Biochemist: A phenylalanine on one of the target's helices lies among several binder side chains, with a tryptophan and some arginines elsewhere in the site. The target is a terminase from Pandoraea, possibly just one domain, and we start from a helical minibinder.

Target: MTHIAHLEISPRQTGKTHRLMLAAMRHAGDGQPTVFVSSLARHLRPQLQRHGIVTIRDGNAEVPETHRAADAVWFYDEFDWIEGVQVREGAYYATTARYLRSAEDLFEGDDILARLLRANGWRCEKHFMNDPPVYRYMAADFRRATDPDAFRCLVLGEYLK

Starting binder: SQEEHNRETVERAKALLKELASPRVIKIMSSDEDLLNLHMKGLELFAEAIEEGDVEEIYGYVQTFETIFVVAKQKGVSPADIKYLESILDAFLD

Backbone model:
Amino acid sequence: MTHIAHLEISPRQTGKTHRLMLAAMRHAGDGQPTVFVSSLARHLRPQLQRHGIVTIRDGNAEVPETHRAADAVWFYDEFDWIEGVQVREGAYYATTARYLRSAEDLFEGDDILARLLRANGWRCEKHFMNDPPVYRYMAADFRRATDPDAFRCLVLGEYLK
Amino acid sequence: SQEEHNRETVERAKALLKELASPRVIKIMSSDEDLLNLHMKGLELFAEAIEEGDVEEIYGYVQTFETIFVVAKQKGVSPADIKYLESILDAFLD
Repeated sequence: MTHIAHLEISPRQTGKTHRLMLAAMRHAGDGQPTVFVSSLARHLRPQLQRHGIVTIRDGNAEVPETHRAADAVWFYDEFDWIEGVQVREGAYYATTARYLRSAEDLFEGDDILARLLRANGWRCEKHFMNDPPVYRYMAADFRRATDPDAFRCLVLGEYLK
Repeated sequence: SQEEHNRETVERAKALLKELASPRVIKIMSSDEDLLNLHMKGLELFAEAIEEGDVEEIYGYVQTFETIFVVAKQKGVSPADIKYLESILDAFLD
């Protein structure tokens, strides 16, 4: 079965991108072709490019031939918010869940989060940060406006109804 | 250079702020009072991040607007309007 190197499902602004970038730089430093997929690609590319890491905006973008090889290491930042995500051997995945999934969808669905959870034996990392700055200043506004399900996935990092 | 990248990002964020505060976007958000208040608070804080030139906060607020659009969808904002809102952020991120 496909080995998942890292699966993290955490709230927004809890350091997910930073953790993925550190791991990507380690693999690139070891000489491995490395692909970093993030909607923040434009912001991240200057730093990652210095390490030879190919940085693309979603999983459908083209990569050089050297990075299409089976030994390339892929990193999917915020994978529930981008397109073209694939389950790849030894790849790294982190997201905030965009919506809650039913137990049926997690067990039998083709949804990428469900597939990754099944491939990873129903294990994932979850990291919290006390009062992320953006939510600290907007917490009352979010609580008034947000449906409970949205609050659970976006603020609490949940993924199951 | 990093400084040039940061200056470019601030200028692009000013244009994004202007579009997120446009009459069309405000009309969409006005469909629900709590949604409008949430969006207006986001605009205020985003503007402050832009004025300070804090690129990390700028991108943090872009992700916050993504979250606000999830709330908009739950509040019944039409799929066409959600697609339009998302396209605004996509242009900045592209």

Structural biologist: That phenylalanine is the target's Phe142, met by the binder's third and fourth helices. Every structure and binding change here is computed from modelled interfaces, and none is measured.

Biochemist: We compare each candidate with the reference, the best design so far. The binder's Glu57, on helix 4, has no lasting target contact. Does binding survive E57Q intact?

Structural biologist: Yes, essentially intact, by prediction. Glutamine finds no partner either, so the charge probably matters little here. The reference stays.

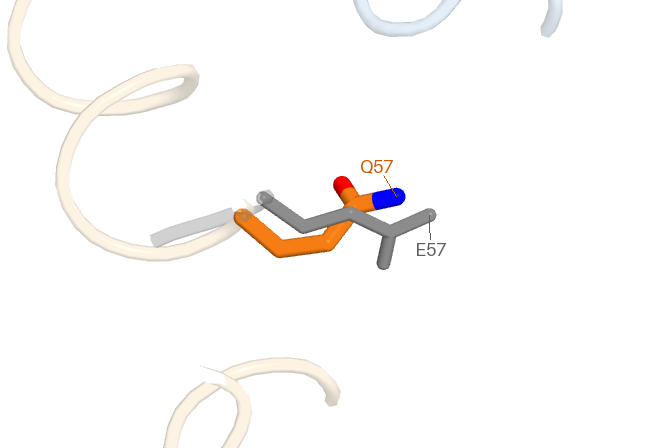
E57Q has no target residue near enough to draw; close-ups show the old side chain in gray, the new in orange and target residues in blue. Each close-up shows one of several predicted models, with close polar atoms joined by dashes; the text counts only contacts that most of the models share.

Biochemist: The binder's Phe92, on helix 5, only grazes the target's Arg42. If we introduce F92H, should we expect improvement?

Structural biologist: No, expect a decline. Histidine makes no stable contact, and the binder's Asp90 loses its backbone hydrogen bond with the target's Arg57. The hydrophobic ring may help hold helix 5 in place, so we keep it.

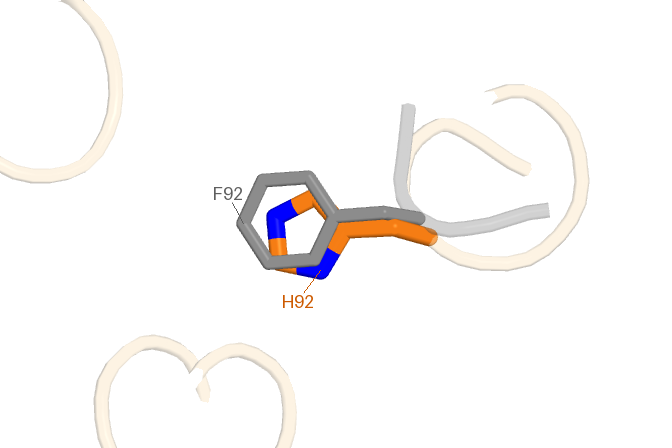
F92H, with no target residue close enough to show.

Biochemist: The binder's Gln74, on helix 4, rests against the target's Asp147 and Ala150. What's the binding outcome of Q74K?

Structural biologist: A predicted reduction. Lysine hardly reaches either and forms no salt bridge with the aspartate. Glutamine probably fits better, and it stays.

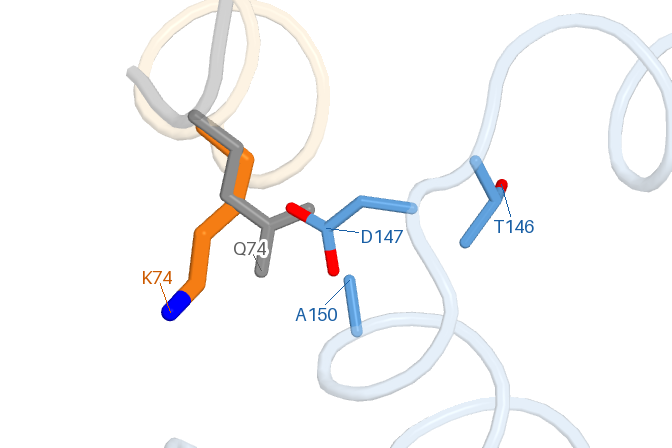
Q74K beside the target's Thr146, Asp147 and Ala150.

Biochemist: The binder's Asp34, on helix 3, lies against the target's Arg144 and Ala145. Is D34G neutral for binding?

Structural biologist: No, it's predicted to be detrimental, and we drop it. Glycine only brushes Ala145, and the binder's Lys41 leaves the target's Asp141. Having no side chain likely costs both packing and helix stability.

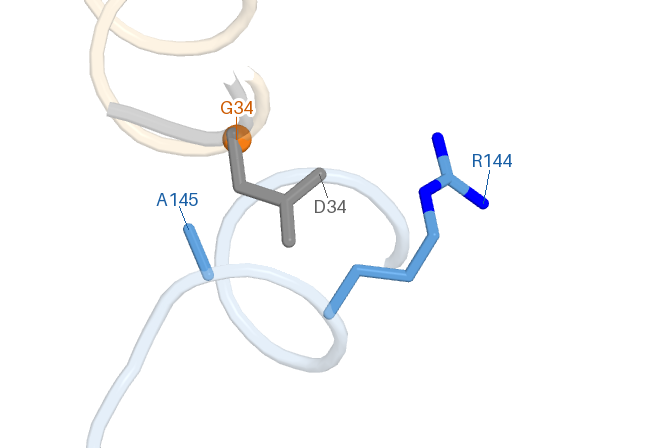
D34G beside the target's Arg144 and Ala145.

Biochemist: On binder helix 4, Glu56 hydrogen-bonds to the target's His43, and Val71 sits against the target's Ala145 and Thr146. Does binding survive E56T with V71Y?

Structural biologist: No, it's predicted to weaken sharply, so neither is kept. No reliable arrangement of the complex emerges, which leaves the new contacts unknown. Tyrosine could be too bulky or threonine too short, but we can't separate them.

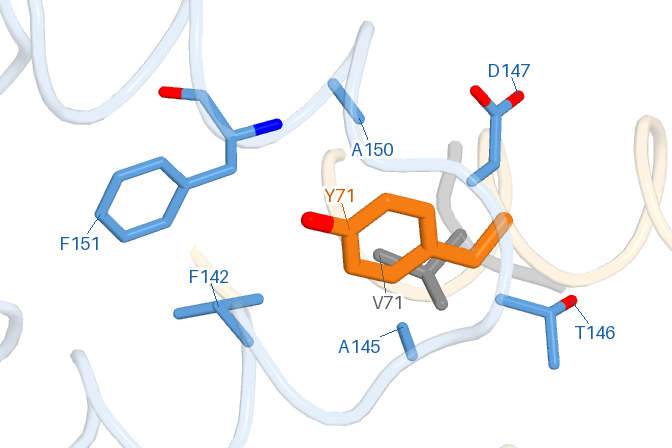
V71Y near the target's Phe142, Ala145, Thr146 and Phe151.

Biochemist: Also on binder helix 4, Tyr59 leans on the target's Leu40 and His43, and Lys75 on the target's Ala145. Should we expect Y59D with K75F to help?

Structural biologist: No, expect a steep decline. The binder docks differently, with Asp59 holding nothing and Phe75 against the target's Tyr135. Losing the tyrosine's broad surface may contribute, though either swap could be responsible. The reference stands.

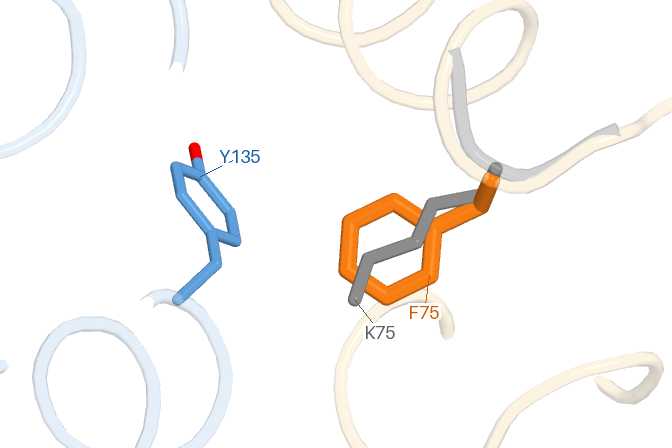
K75F near the target's Tyr135, with the old binder laid onto the new pose.

Biochemist: The binder's Gly60, on helix 4, scarcely meets the target's Gln13 and Val134. What's the outcome of G60E?

Structural biologist: A predicted improvement, making this the reference. Glu60 gains a backbone hydrogen bond with the target's Gln13 and touches its Pro133. The binder's Gln63 and Gln74 also pick up hydrogen bonds, to the target's Arg12 and Ala150 respectively. Glutamate plausibly fills unused space and steadies the helix.

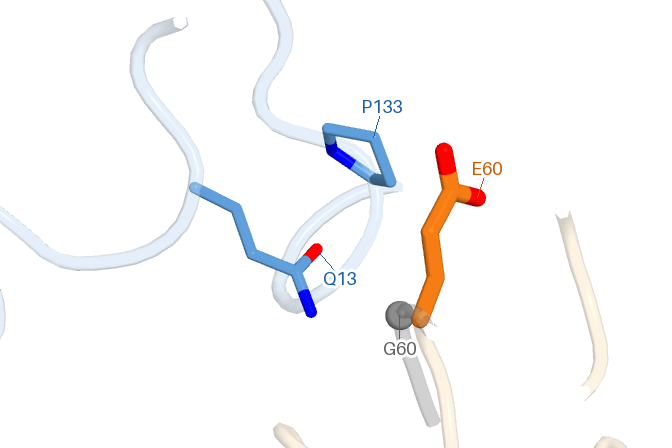
G60E beside the target's Gln13 and Pro133.

Biochemist: The binder's Leu93, on helix 5, lightly touches the target's Ser39, Leu40, Arg42 and Arg57. Is L93V neutral?

Structural biologist: No, it's strongly detrimental in the prediction, so leucine stays. Valine no longer reaches Leu40, and the binder's Gln74 loses its new hydrogen bond. Those changes hardly explain so large a drop; perhaps the shorter, beta-branched side chain unsettles the helix.

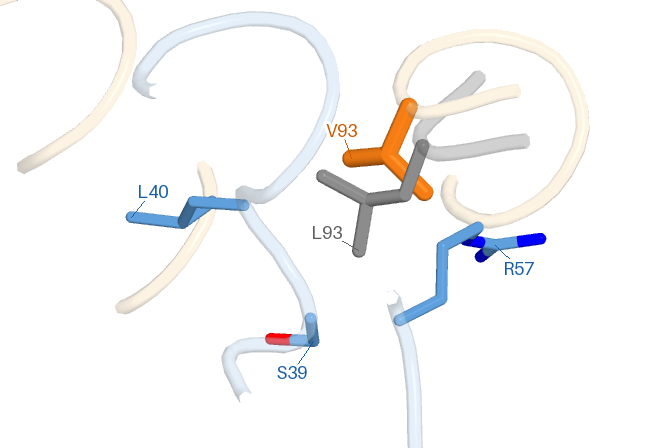
L93V near the target's Ser39, Leu40 and Arg57.

Biochemist: The binder's Lys41, on helix 3, lies along the target's Met138 and Asp141, while its Tyr59 now rests only on the target's His43. Does binding survive K41V with Y59N?

Structural biologist: No, predicted binding falls steeply, and both are discarded. Val41 keeps only Met138, Asn59 has no lasting partner, and the binder shifts, breaking its Glu56 hydrogen bond to His43. Both candidates lacking Tyr59 move, which suggests an anchoring role, but each carries another swap.

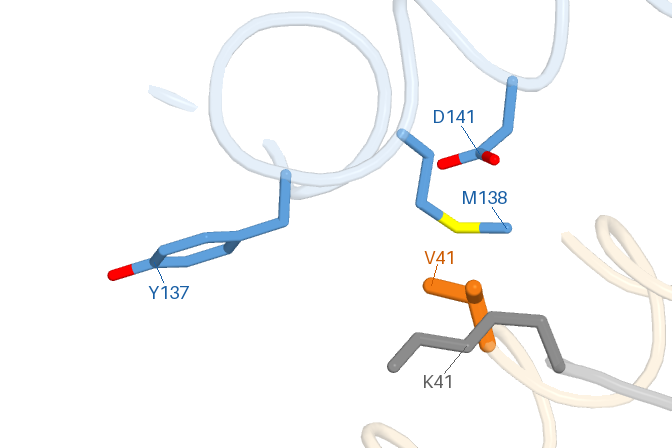
K41V beside the target's Tyr137, Met138 and Asp141.

Biochemist: On binder helix 5, Asp90 forms a salt bridge with the target's Arg57, and Phe92 still grazes its Arg42. Should we expect improvement from D90E with F92W?

Structural biologist: No, expect a decline, so we keep neither. Glu90 loses the bridge, and Trp92 remains marginal. Keeping a charge needn't preserve its geometry, though the larger ring could share the blame.

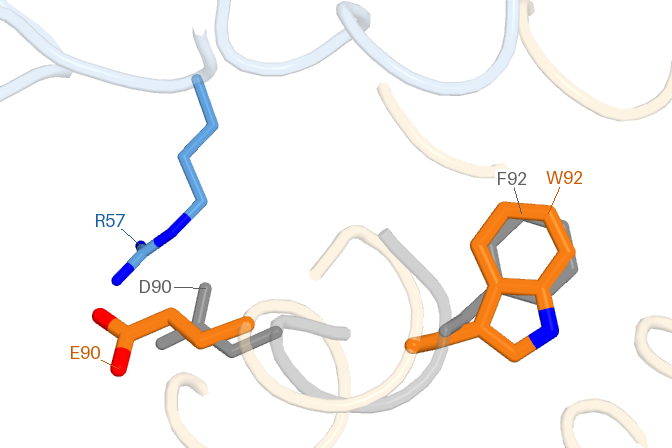
D90E and F92W, with the target's Arg57.

Biochemist: The binder's Val71 nestles against the target's Phe142, Ala145 and Thr146, and its terminal Asp94 makes a salt bridge with the target's Arg57. What's the outcome of V71T with D94E?

Structural biologist: A large predicted reduction; the reference holds. Thr71 hydrogen-bonds to Thr146 but leaves Phe142, while Glu94 touches Arg57 without bridging. The new hydrogen bond probably can't repay the lost hydrophobic and ionic contacts, though neither swap is isolated.

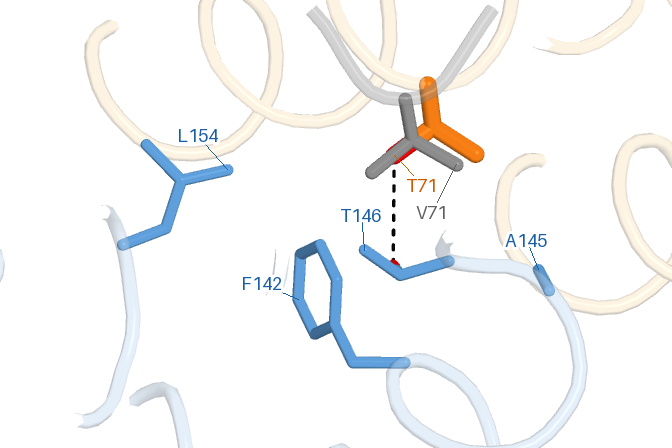
V71T among the target's Phe142, Ala145, Thr146 and Leu154.

Biochemist: The binder's Glu66, on helix 4, forms a salt bridge with the target's Arg12 and lies against its Trp81. Is E66R neutral?

Structural biologist: No, it's predicted to be beneficial, and becomes the reference. Arg66 stays on Trp81 and hydrogen-bonds to the target's Ser39. Meanwhile the binder's Glu60 takes over the bridge to Arg12, giving up Pro133 and its hydrogen bond with Gln13. That handover likely makes the charge reversal affordable, and arginine suits an aromatic neighbour.

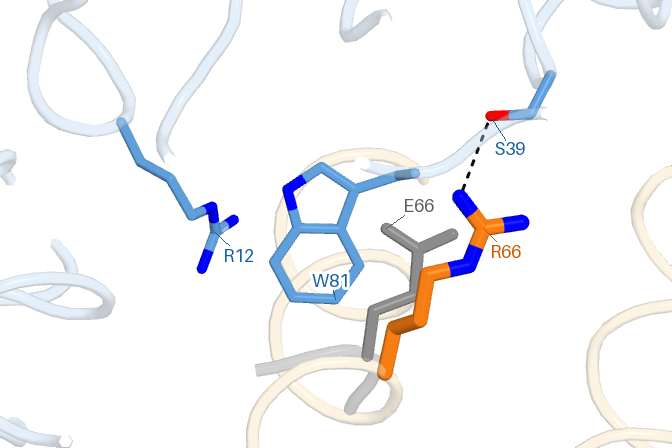
E66R with the target's Arg12, Ser39 and Trp81.

Biochemist: The binder's Glu8, on helix 1, makes a salt bridge with the target's Arg42. Does binding survive E8D intact?

Structural biologist: Yes, it's predicted to be about the same. Aspartate keeps the bridge, so either length seems workable. The reference is unchanged.

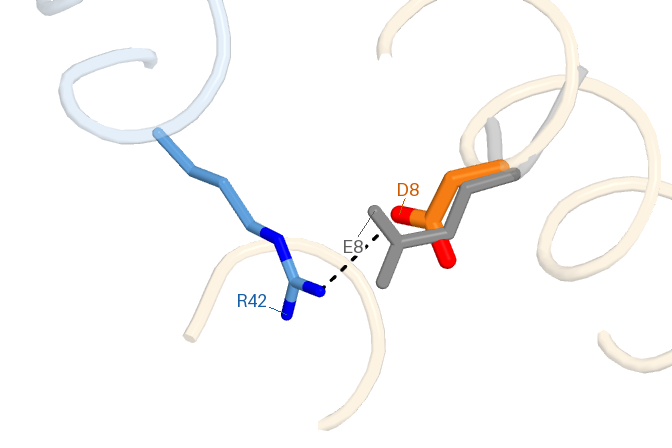
E8D beside the target's Arg42.

Biochemist: The binder's Glu60 now holds the target's Arg12 by a salt bridge and a backbone hydrogen bond, and touches its Gln13. Should we expect E60Q to improve things?

Structural biologist: No, expect a sharp decline. Gln60 makes a backbone hydrogen bond with Gln13 but releases Arg12, and the binder's Thr64 loses its hydrogen bond to that arginine too. The side chains are similar in size, so charge is the likely difference. Glutamate stays.

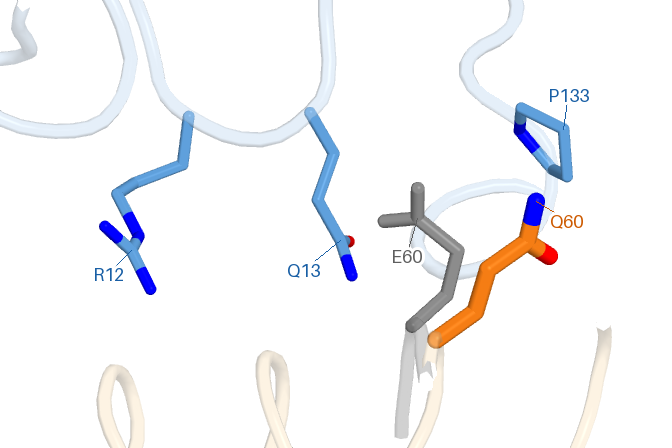
E60Q with the target's Arg12, Gln13 and Pro133.

Biochemist: Back to the binder's Asp34, against the target's Arg144 and Ala145. What's the outcome of D34S?

Structural biologist: No meaningful predicted shift, so the reference stays. Serine keeps Ala145 and lets go of Arg144. Set beside glycine, this suggests that a small side chain suffices and the negative charge is dispensable.

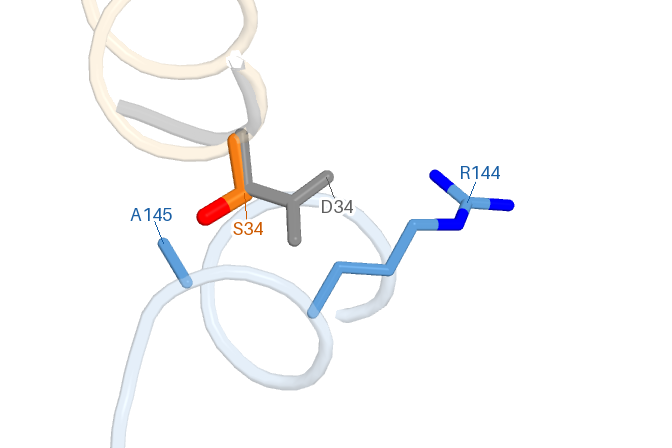
D34S beside the target's Arg144 and Ala145.

Biochemist: With Asp34 still on those residues, the binder's Glu86, on helix 5, forms a salt bridge with the target's Arg98. Is D34N with E86H neutral?

Structural biologist: No, it's beneficial by prediction, and both enter the reference. Asn34 keeps the packing and hydrogen-bonds to the backbone of Arg144, while His86 only skims Arg98. An amide can donate a hydrogen bond where a carboxylate can't, a plausible source of gain, but the credit belongs to the pair.

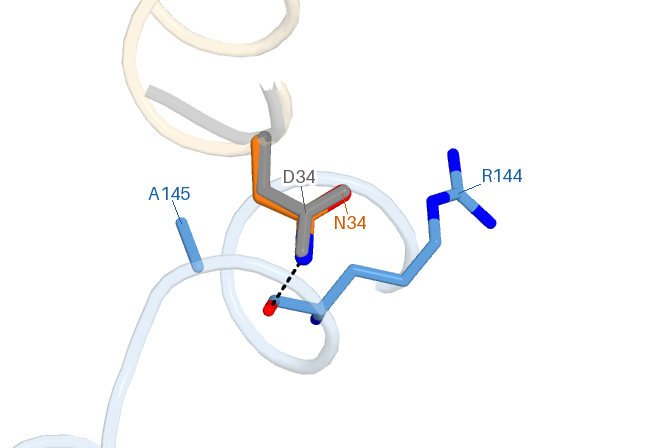
D34N beside the target's Arg144 and Ala145.

Biochemist: The binder's Arg66 hydrogen-bonds to the target's Ser39 and rests on its Trp81. Does binding survive R66W?

Structural biologist: No, it weakens greatly in the prediction, and arginine stays. Trp66 touches Ser39 without the hydrogen bond and leaves Trp81. The binder's Glu60 and Thr64 also lose the target's Arg12. A rigid ring probably disrupts a polar network that flexible side chains can fit.

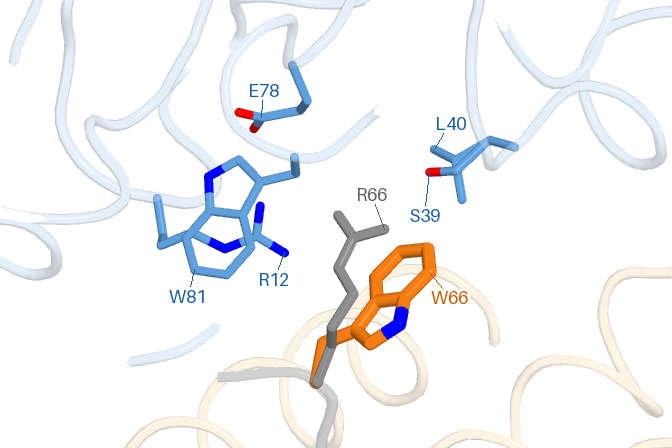
R66W among the target's Arg12, Ser39, Leu40, Glu78 and Trp81.

Biochemist: In this reference, the binder's Glu8 only just reaches the target's Arg42. If we introduce E8D here, should we expect improvement?

Structural biologist: No, expect no meaningful change. Aspartate restores the salt bridge, but that pairing seems to add little, so Glu8 remains.

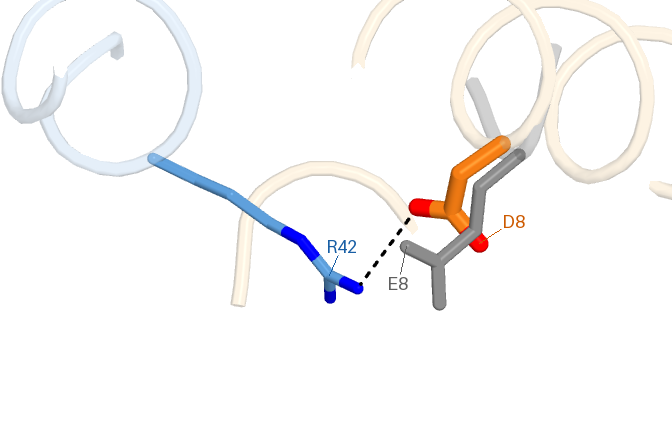
E8D with the target's Arg42.

Biochemist: Which design comes out best overall?

Structural biologist: The one carrying G60E, E66R, D34N and E86H. Its modelled interface is confident, and its predicted binding is far better than the starting binder's.

Final binder: SQEEHNRETVERAKALLKELASPRVIKIMSSDENLLNLHMKGLELFAEAIEEGDVEEIYEYVQTFRTIFVVAKQKGVSPADIKYLHSILDAFLD

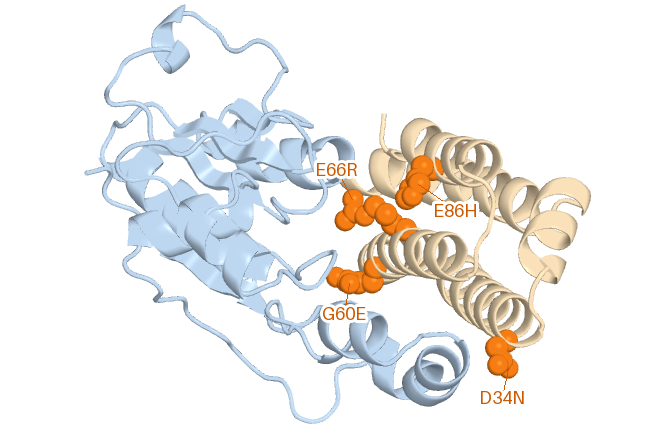
The final complex, with the target pale blue, the binder pale orange and side chains that differ from the start as orange spheres.

Biochemist: So what does this target want from a binder?

Structural biologist: The predictions favor a largely hydrophobic centre with well-placed polar partners around it. The binder's Leu38, Thr64, Thr67, Ile68 and Val71 cover the target's Phe142, with Lys41 and Leu45 on its Met138, though most of these are never varied.

The clearest preferences are glutamate at binder position 60, facing the target's Arg12, and arginine at 66, reaching its Ser39 and Trp81. Position 34 favors a small or medium polar side chain, with asparagine best when accompanied by His86. The binder's Gln74, Phe92 and Leu93 are worth keeping, even where contact is light. Paired swaps more tentatively support its Tyr59 against the target's His43, a compact hydrophobic residue at 71, and aspartates at 90 and 94 for the target's Arg57.

Binder positions 8 and 57 tolerate the conservative swaps tried. The predictions argue against glycine at 34, removing the charge at 60, a bulky ring at 66, and shortening the leucine at 93.